Engineer: The target is Stage 0 sporulation protein A homolog from uncultured Blautia sp., possibly just one domain of it.

Target sequence: MISEEKRREKYLIDDVPFIREQEVSETTAEIPFFKLRPSRIIKTLLIAEDNDLNYEILEEQLEMYGIHCVRAVNGKECVQLFEGAPSGTYDAILMDMQMPVMNGLDAARAIRALPFPEAKQIPVIALTANAYLEDAQKCKEAGMNDHMSKPVQIEQIIRTVEKWMK

Starting minibinder: MRSFDDFTEEELKALRKAYRELKKSELYAEVKRALANFGYFDNSERSIYLILLIFYRIYKRYRRNQ

Analyst: Every structure and outcome here comes from computational prediction, not from an assay.

Engineer: What does Tyr28Val + Arg57Gln do, in the binder's second and third helices?

Analyst: It scores below the starting design. Tyr28 hydrogen-bonds to target Asp14, and Arg57 to the backbone of target Ile31 and Pro32. Valine cannot replace that bond and glutamine has less reach, but the variant has no reliable pose, and either change could be responsible.

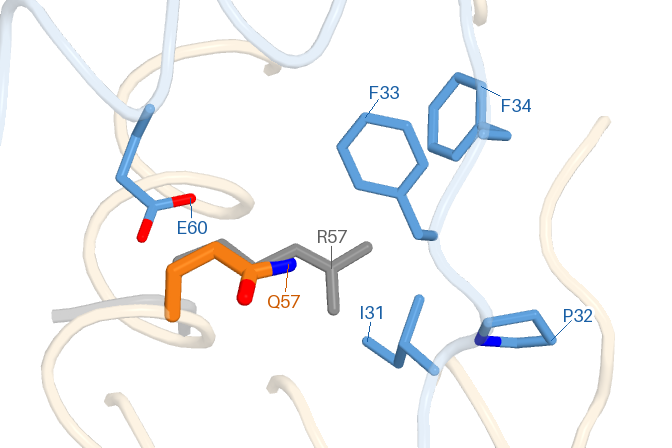
Arg57Gln overlaid on the earlier pose near target Ile31, Pro32 and Glu60, with the old side chain gray, the new orange and target residues blue. These views use one predicted model apiece and draw its polar contacts as dashes; only those that persist from model to model count as bonds in the text.

Engineer: And Glu11Tyr + Phe38Leu?

Analyst: Predicted affinity falls sharply. Glu11, in the first helix, rests on target Ile31, while Phe38, in the second, covers target Ile57 and Leu58. Leucine may underfill that hydrophobic patch, though an uncertain pose and paired changes leave the cause open.

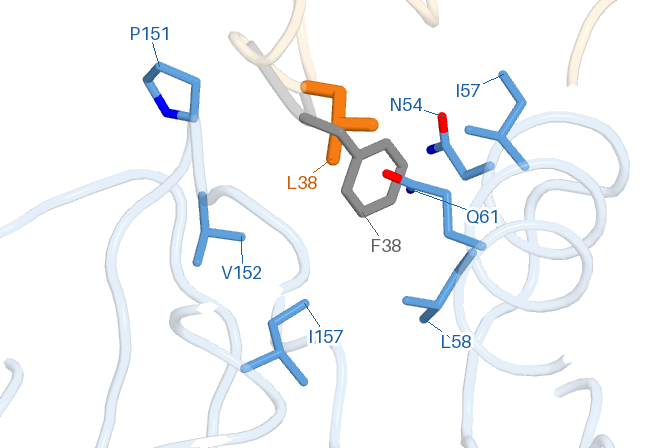
Phe38Leu overlaid on the earlier pose, with target Ile57, Leu58 and Gln61.

Engineer: What about Ala34Val + Phe38Met, both in the second helix?

Analyst: The pair is computed to be strongly unfavorable, again without a dependable pose. Ala34 sits against target Leu53 and Asn54, where branched valine might crowd. Methionine gives up the ring at 38, but neither change is isolated.

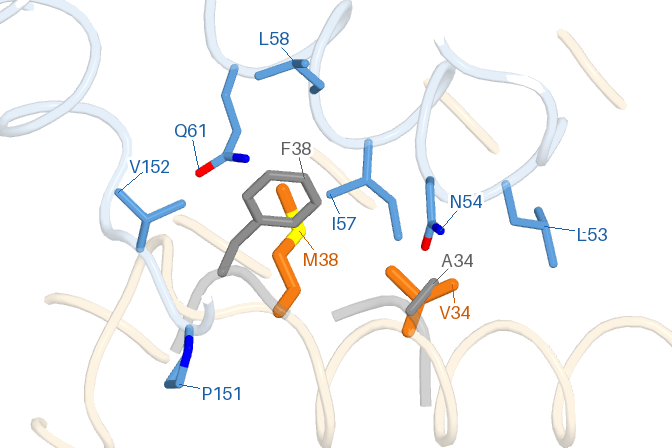
Ala34Val + Phe38Met overlaid on the earlier pose, with target Leu53, Asn54, Ile57 and Leu58.

Engineer: How does Leu53Tyr fare in the binder's third helix?

Analyst: Predicted affinity rises greatly, making this the baseline. Tyrosine keeps leucine's packing against target Ile31, Phe34 and Met64 and adds a hydrogen bond to the Phe34 backbone. A ring with a polar tip seems to suit this hydrophobic site edged by exposed backbone, even though some polar contacts elsewhere disappear.

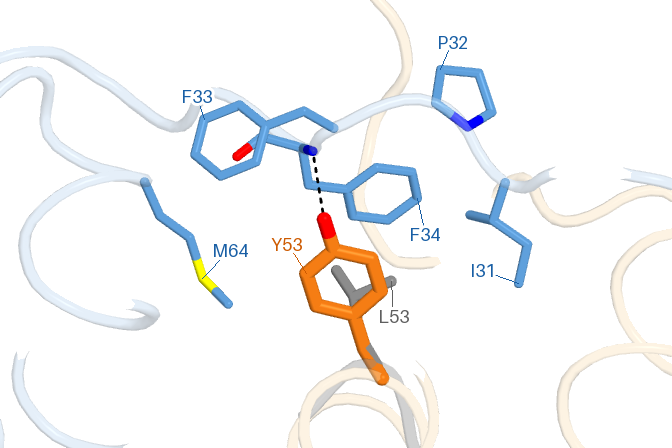
Leu53Tyr with target Ile31, Phe34 and Met64.

Engineer: From there, Tyr53Glu + Ile54Val?

Analyst: That scores far below the baseline, with no trustworthy pose. Glutamate would put a charge in the tyrosine's hydrophobic site, and valine trims a side chain touching target Ile57 and Gln61. Both are plausible costs.

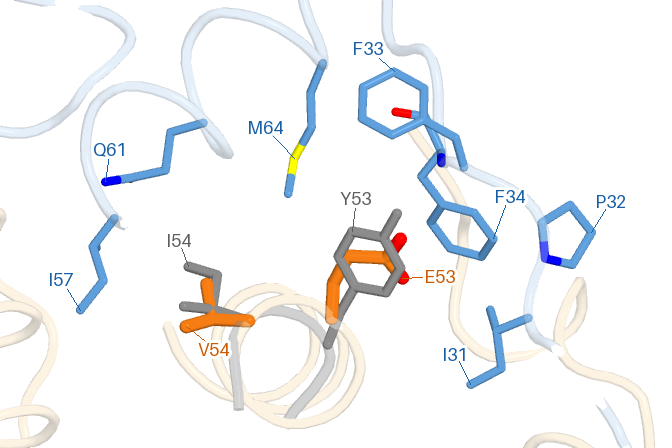
Tyr53Glu + Ile54Val overlaid on the earlier pose, with target Ile31, Phe34, Ile57, Gln61 and Met64.

Engineer: What happens with Leu52Val, in the same helix?

Analyst: The predicted effect is strongly negative. Leu52 nestles among target Ile13, Phe18 and Ile19. Valine holds no steady contact and the binder shifts, suggesting that this cluster needs leucine's reach.

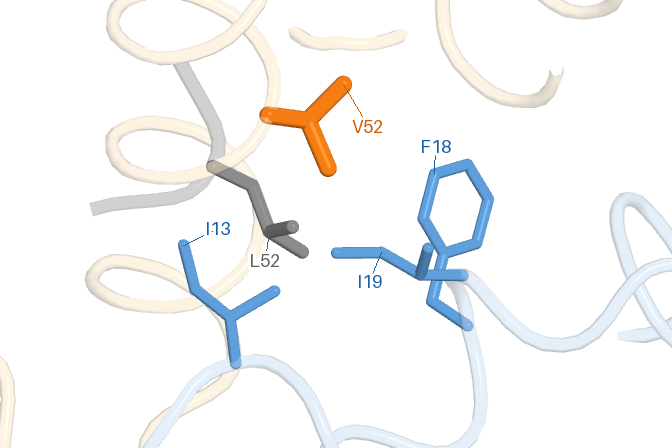
Leu52Val with target Ile13, Phe18 and Ile19.

Engineer: And Ala34Leu + Arg61Pro?

Analyst: Predicted affinity falls. Leu34 keeps target Leu53 but trades Asn54 for Ile57, and the pose moves. Proline forfeits Arg61's salt bridges to target Glu59 and Glu60 and may disrupt the third helix, though the two effects cannot be separated.

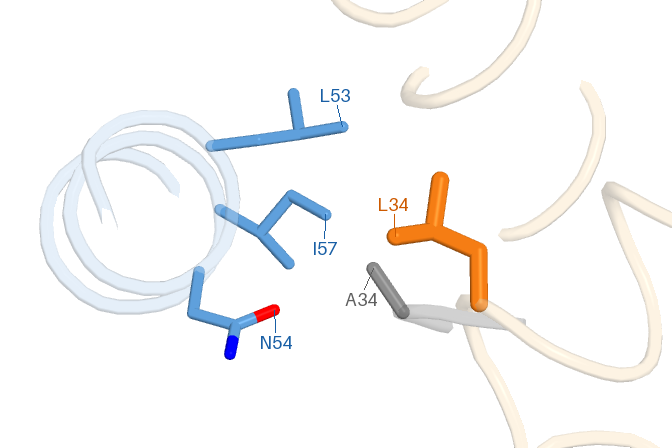
Ala34Leu with target Leu53, Asn54 and Ile57.

Engineer: How about Glu11Leu alone?

Analyst: It is computed to be very unfavorable. Position 11 moves from target Ile31 to Phe33, the binder shifts, and its Phe7 and Leu12 lose their packing. The contacts don't reveal why glutamate fares better.

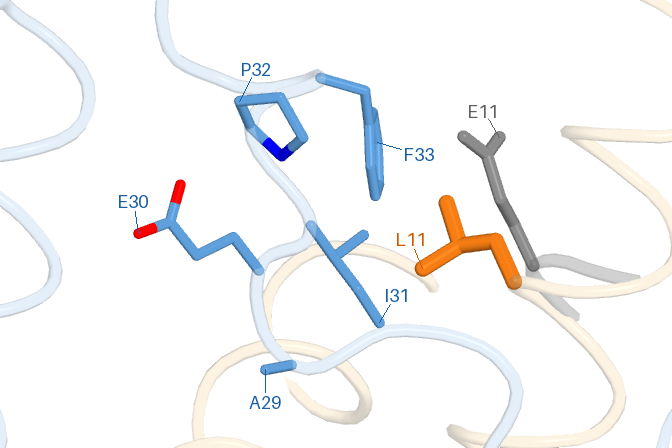
Glu11Leu with target Ile31 and Phe33.

Engineer: Next door, what does Glu10Val do?

Analyst: The predicted effect is neutral, so the baseline stays. Glu10's hydrogen bonds to target Thr27 give way to a glancing contact with target Ala29. Those bonds appear dispensable, or are offset by new contacts elsewhere.

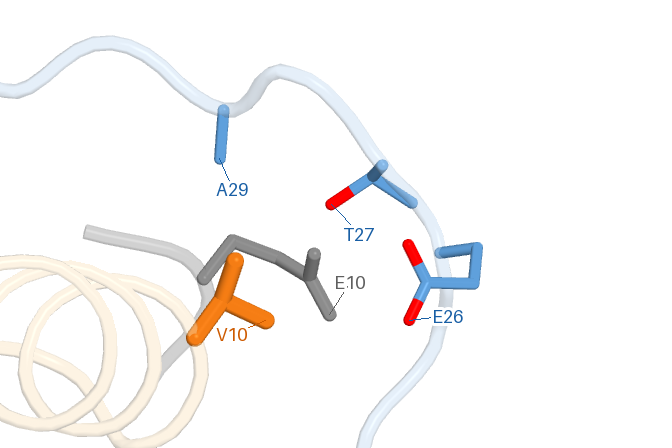
Glu10Val with target Thr27 and Ala29.

Engineer: And Leu50Lys, in the third helix?

Analyst: It scores level with the baseline and isn't kept. Packing on target Met64 is exchanged for a salt bridge to target Glu155, apparently an even trade.

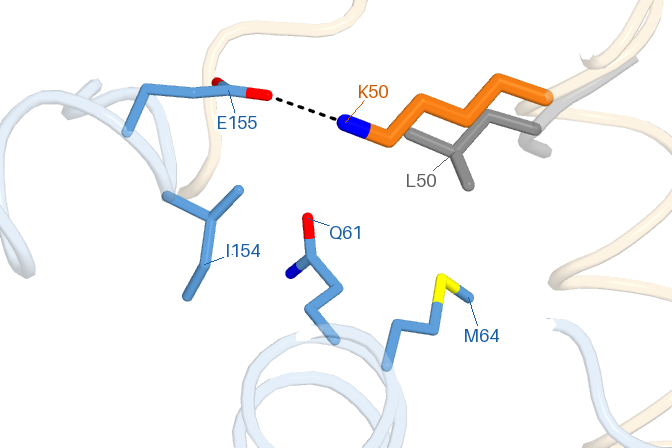
Leu50Lys with target Met64 and Glu155.

Engineer: What about Tyr56Phe, further along that helix?

Analyst: Predicted affinity drops steeply. Tyr56 packs on target Ile31 and hydrogen-bonds to its backbone and to target Glu30. Phenylalanine lacks only the hydroxyl, yet keeps no steady contact as the pose shifts. That hydroxyl probably anchors the ring.

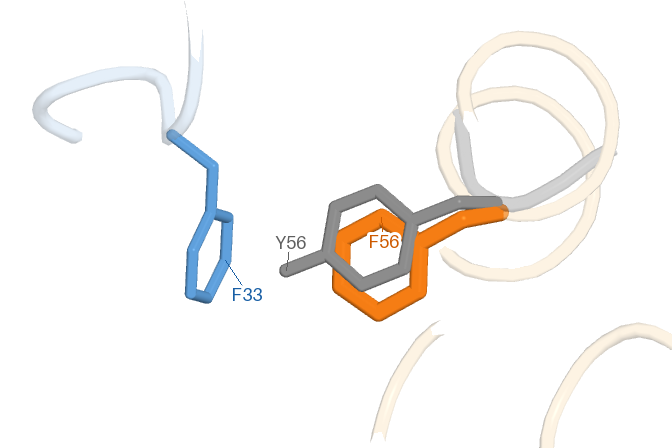
Tyr56Phe near target Phe33, with the old binder laid onto the new pose.

Engineer: How does Ile54Thr compare?

Analyst: It scores far below the baseline. Threonine still touches target Ile57, but replaces packing on target Gln61 with a hydrogen bond. The bond seemingly cannot repay the lost hydrophobic bulk.

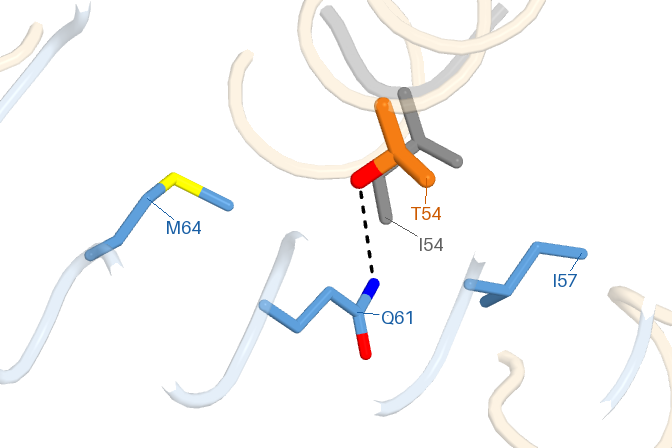
Ile54Thr with target Ile57 and Gln61.

Engineer: And Arg20Tyr + Lys60Leu, in the first and third helices?

Analyst: The predicted effect is positive, and both join the baseline. Arg20's hydrogen bonds to the backbone of target Ile19 and Glu21 give way to tyrosine packing on target Glu21 and Val24. Leu60 drops lysine's salt bridge to target Glu30 and finds no steady partner. The ring may help, but neither change can take sole credit.

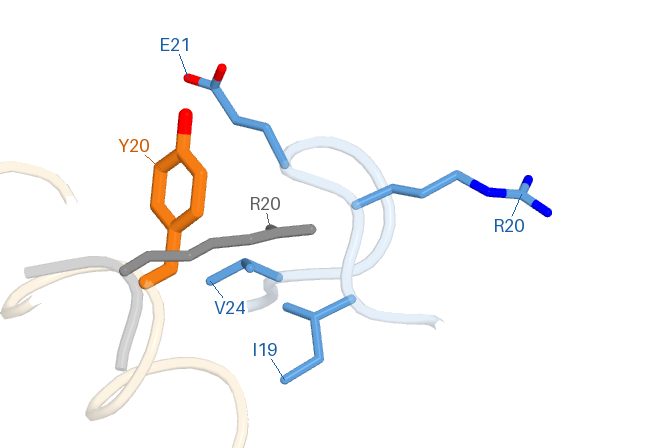
Arg20Tyr with target Ile19, Glu21 and Val24.

Engineer: What does Phe38Tyr do?

Analyst: It is computed to be unfavorable. The ring leaves target Ile57 and reaches target Asn54, Leu127, Lys150 and Val152, while binder Tyr40 loses its hold on target Gln61. The hydroxyl may displace a ring that already fits.

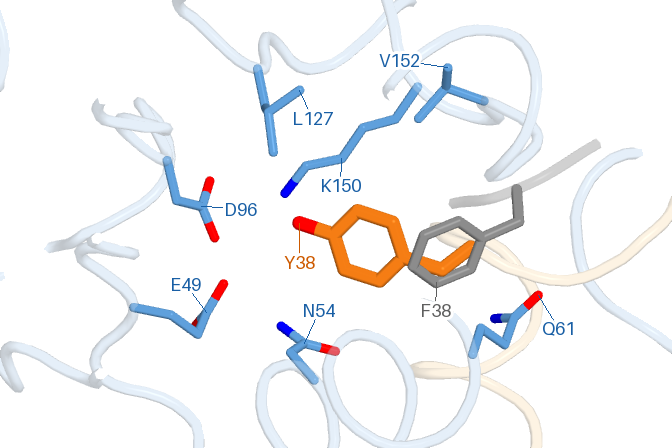
Phe38Tyr with target Asn54, Gln61, Leu127, Lys150 and Val152.

Engineer: And Ala29Gln, in the second helix?

Analyst: Predicted affinity is essentially unchanged, and alanine stays. Neither side chain steadily touches the target, which probably explains the indifference.

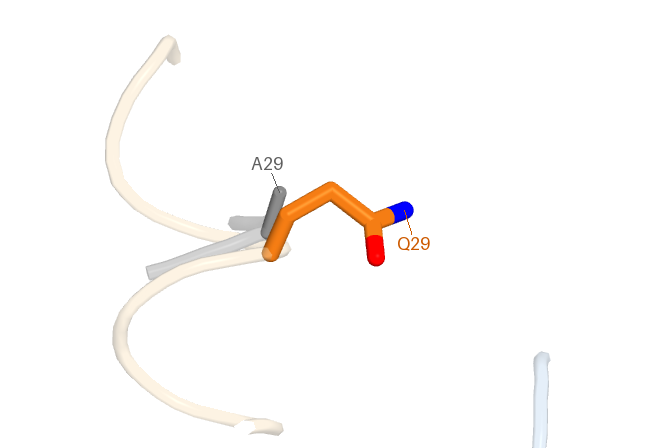
Ala29Gln, with no target residue close enough to draw.

Engineer: What about Asn43Asp, in the loop before the third helix?

Analyst: It scores about even, leaving the baseline in place. Asn43 packs on target Tyr11 and hydrogen-bonds to its backbone, whereas aspartate leans on target Arg8. This loop position seems able to switch partners.

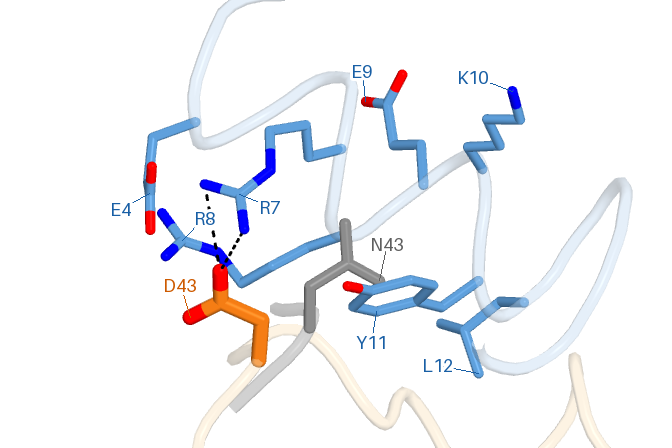
Asn43Asp with target Arg8 and Tyr11.

Engineer: And Asn65Arg, near the binder's C-terminus?

Analyst: Predicted affinity rises, and the change is kept. Asparagine has no steady contact, while the longer, positive arginine forms a salt bridge with target Glu56. It likely extends Arg61's pairing with this acidic helix. Binder Leu35 and Ala36 also gain contacts with target Tyr11.

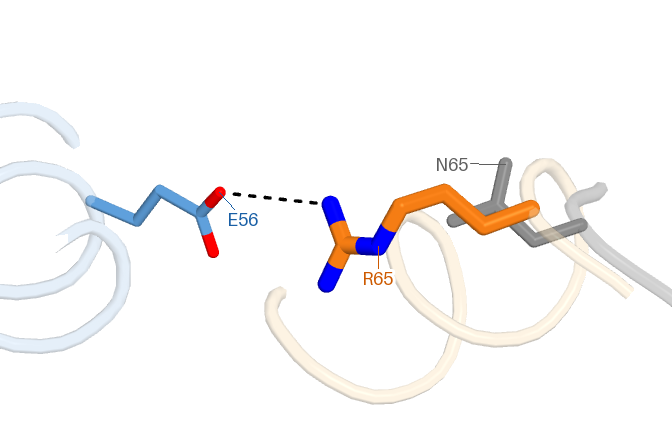
Asn65Arg with target Glu56.

Engineer: Which design comes out best overall?

Analyst: The one carrying Leu53Tyr + Arg20Tyr + Lys60Leu + Asn65Arg. It scores far above the start, with a confidently predicted interface.

Final sequence: MRSFDDFTEEELKALRKAYYELKKSELYAEVKRALANFGYFDNSERSIYLILYIFYRIYLRYRRRQ

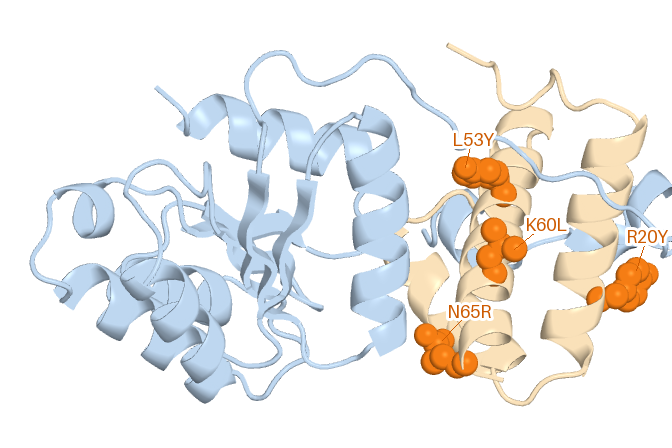
The final complex, with the target pale blue, the binder pale orange and side chains that differ from the start as orange spheres.

Engineer: So what does this target want from a binder?

Analyst: The predictions favor a hydrophobic core centered on the binder's third helix: Leu52 against target Ile13, Phe18 and Ile19, Ile54 against target Ile57 and Gln61, and the second helix's Phe38 against target Ile57 and Leu58. Tyrosines at binder positions 53 and 56 combine packing with hydrogen bonds to the backbone of target Phe34 and Ile31. Arginine suits the acidic patch of target Glu56, Glu59 and Glu60, with the clearest evidence at binder position 65. Tyr20 and Leu60 are supported only as a pair.

Binder positions 10, 29, 43 and 50 tolerate the replacements tried. The predictions argue against shortening Leu52, making Ile54 smaller and polar, removing Tyr56's hydroxyl, adding one to Phe38, or replacing Glu11 with leucine.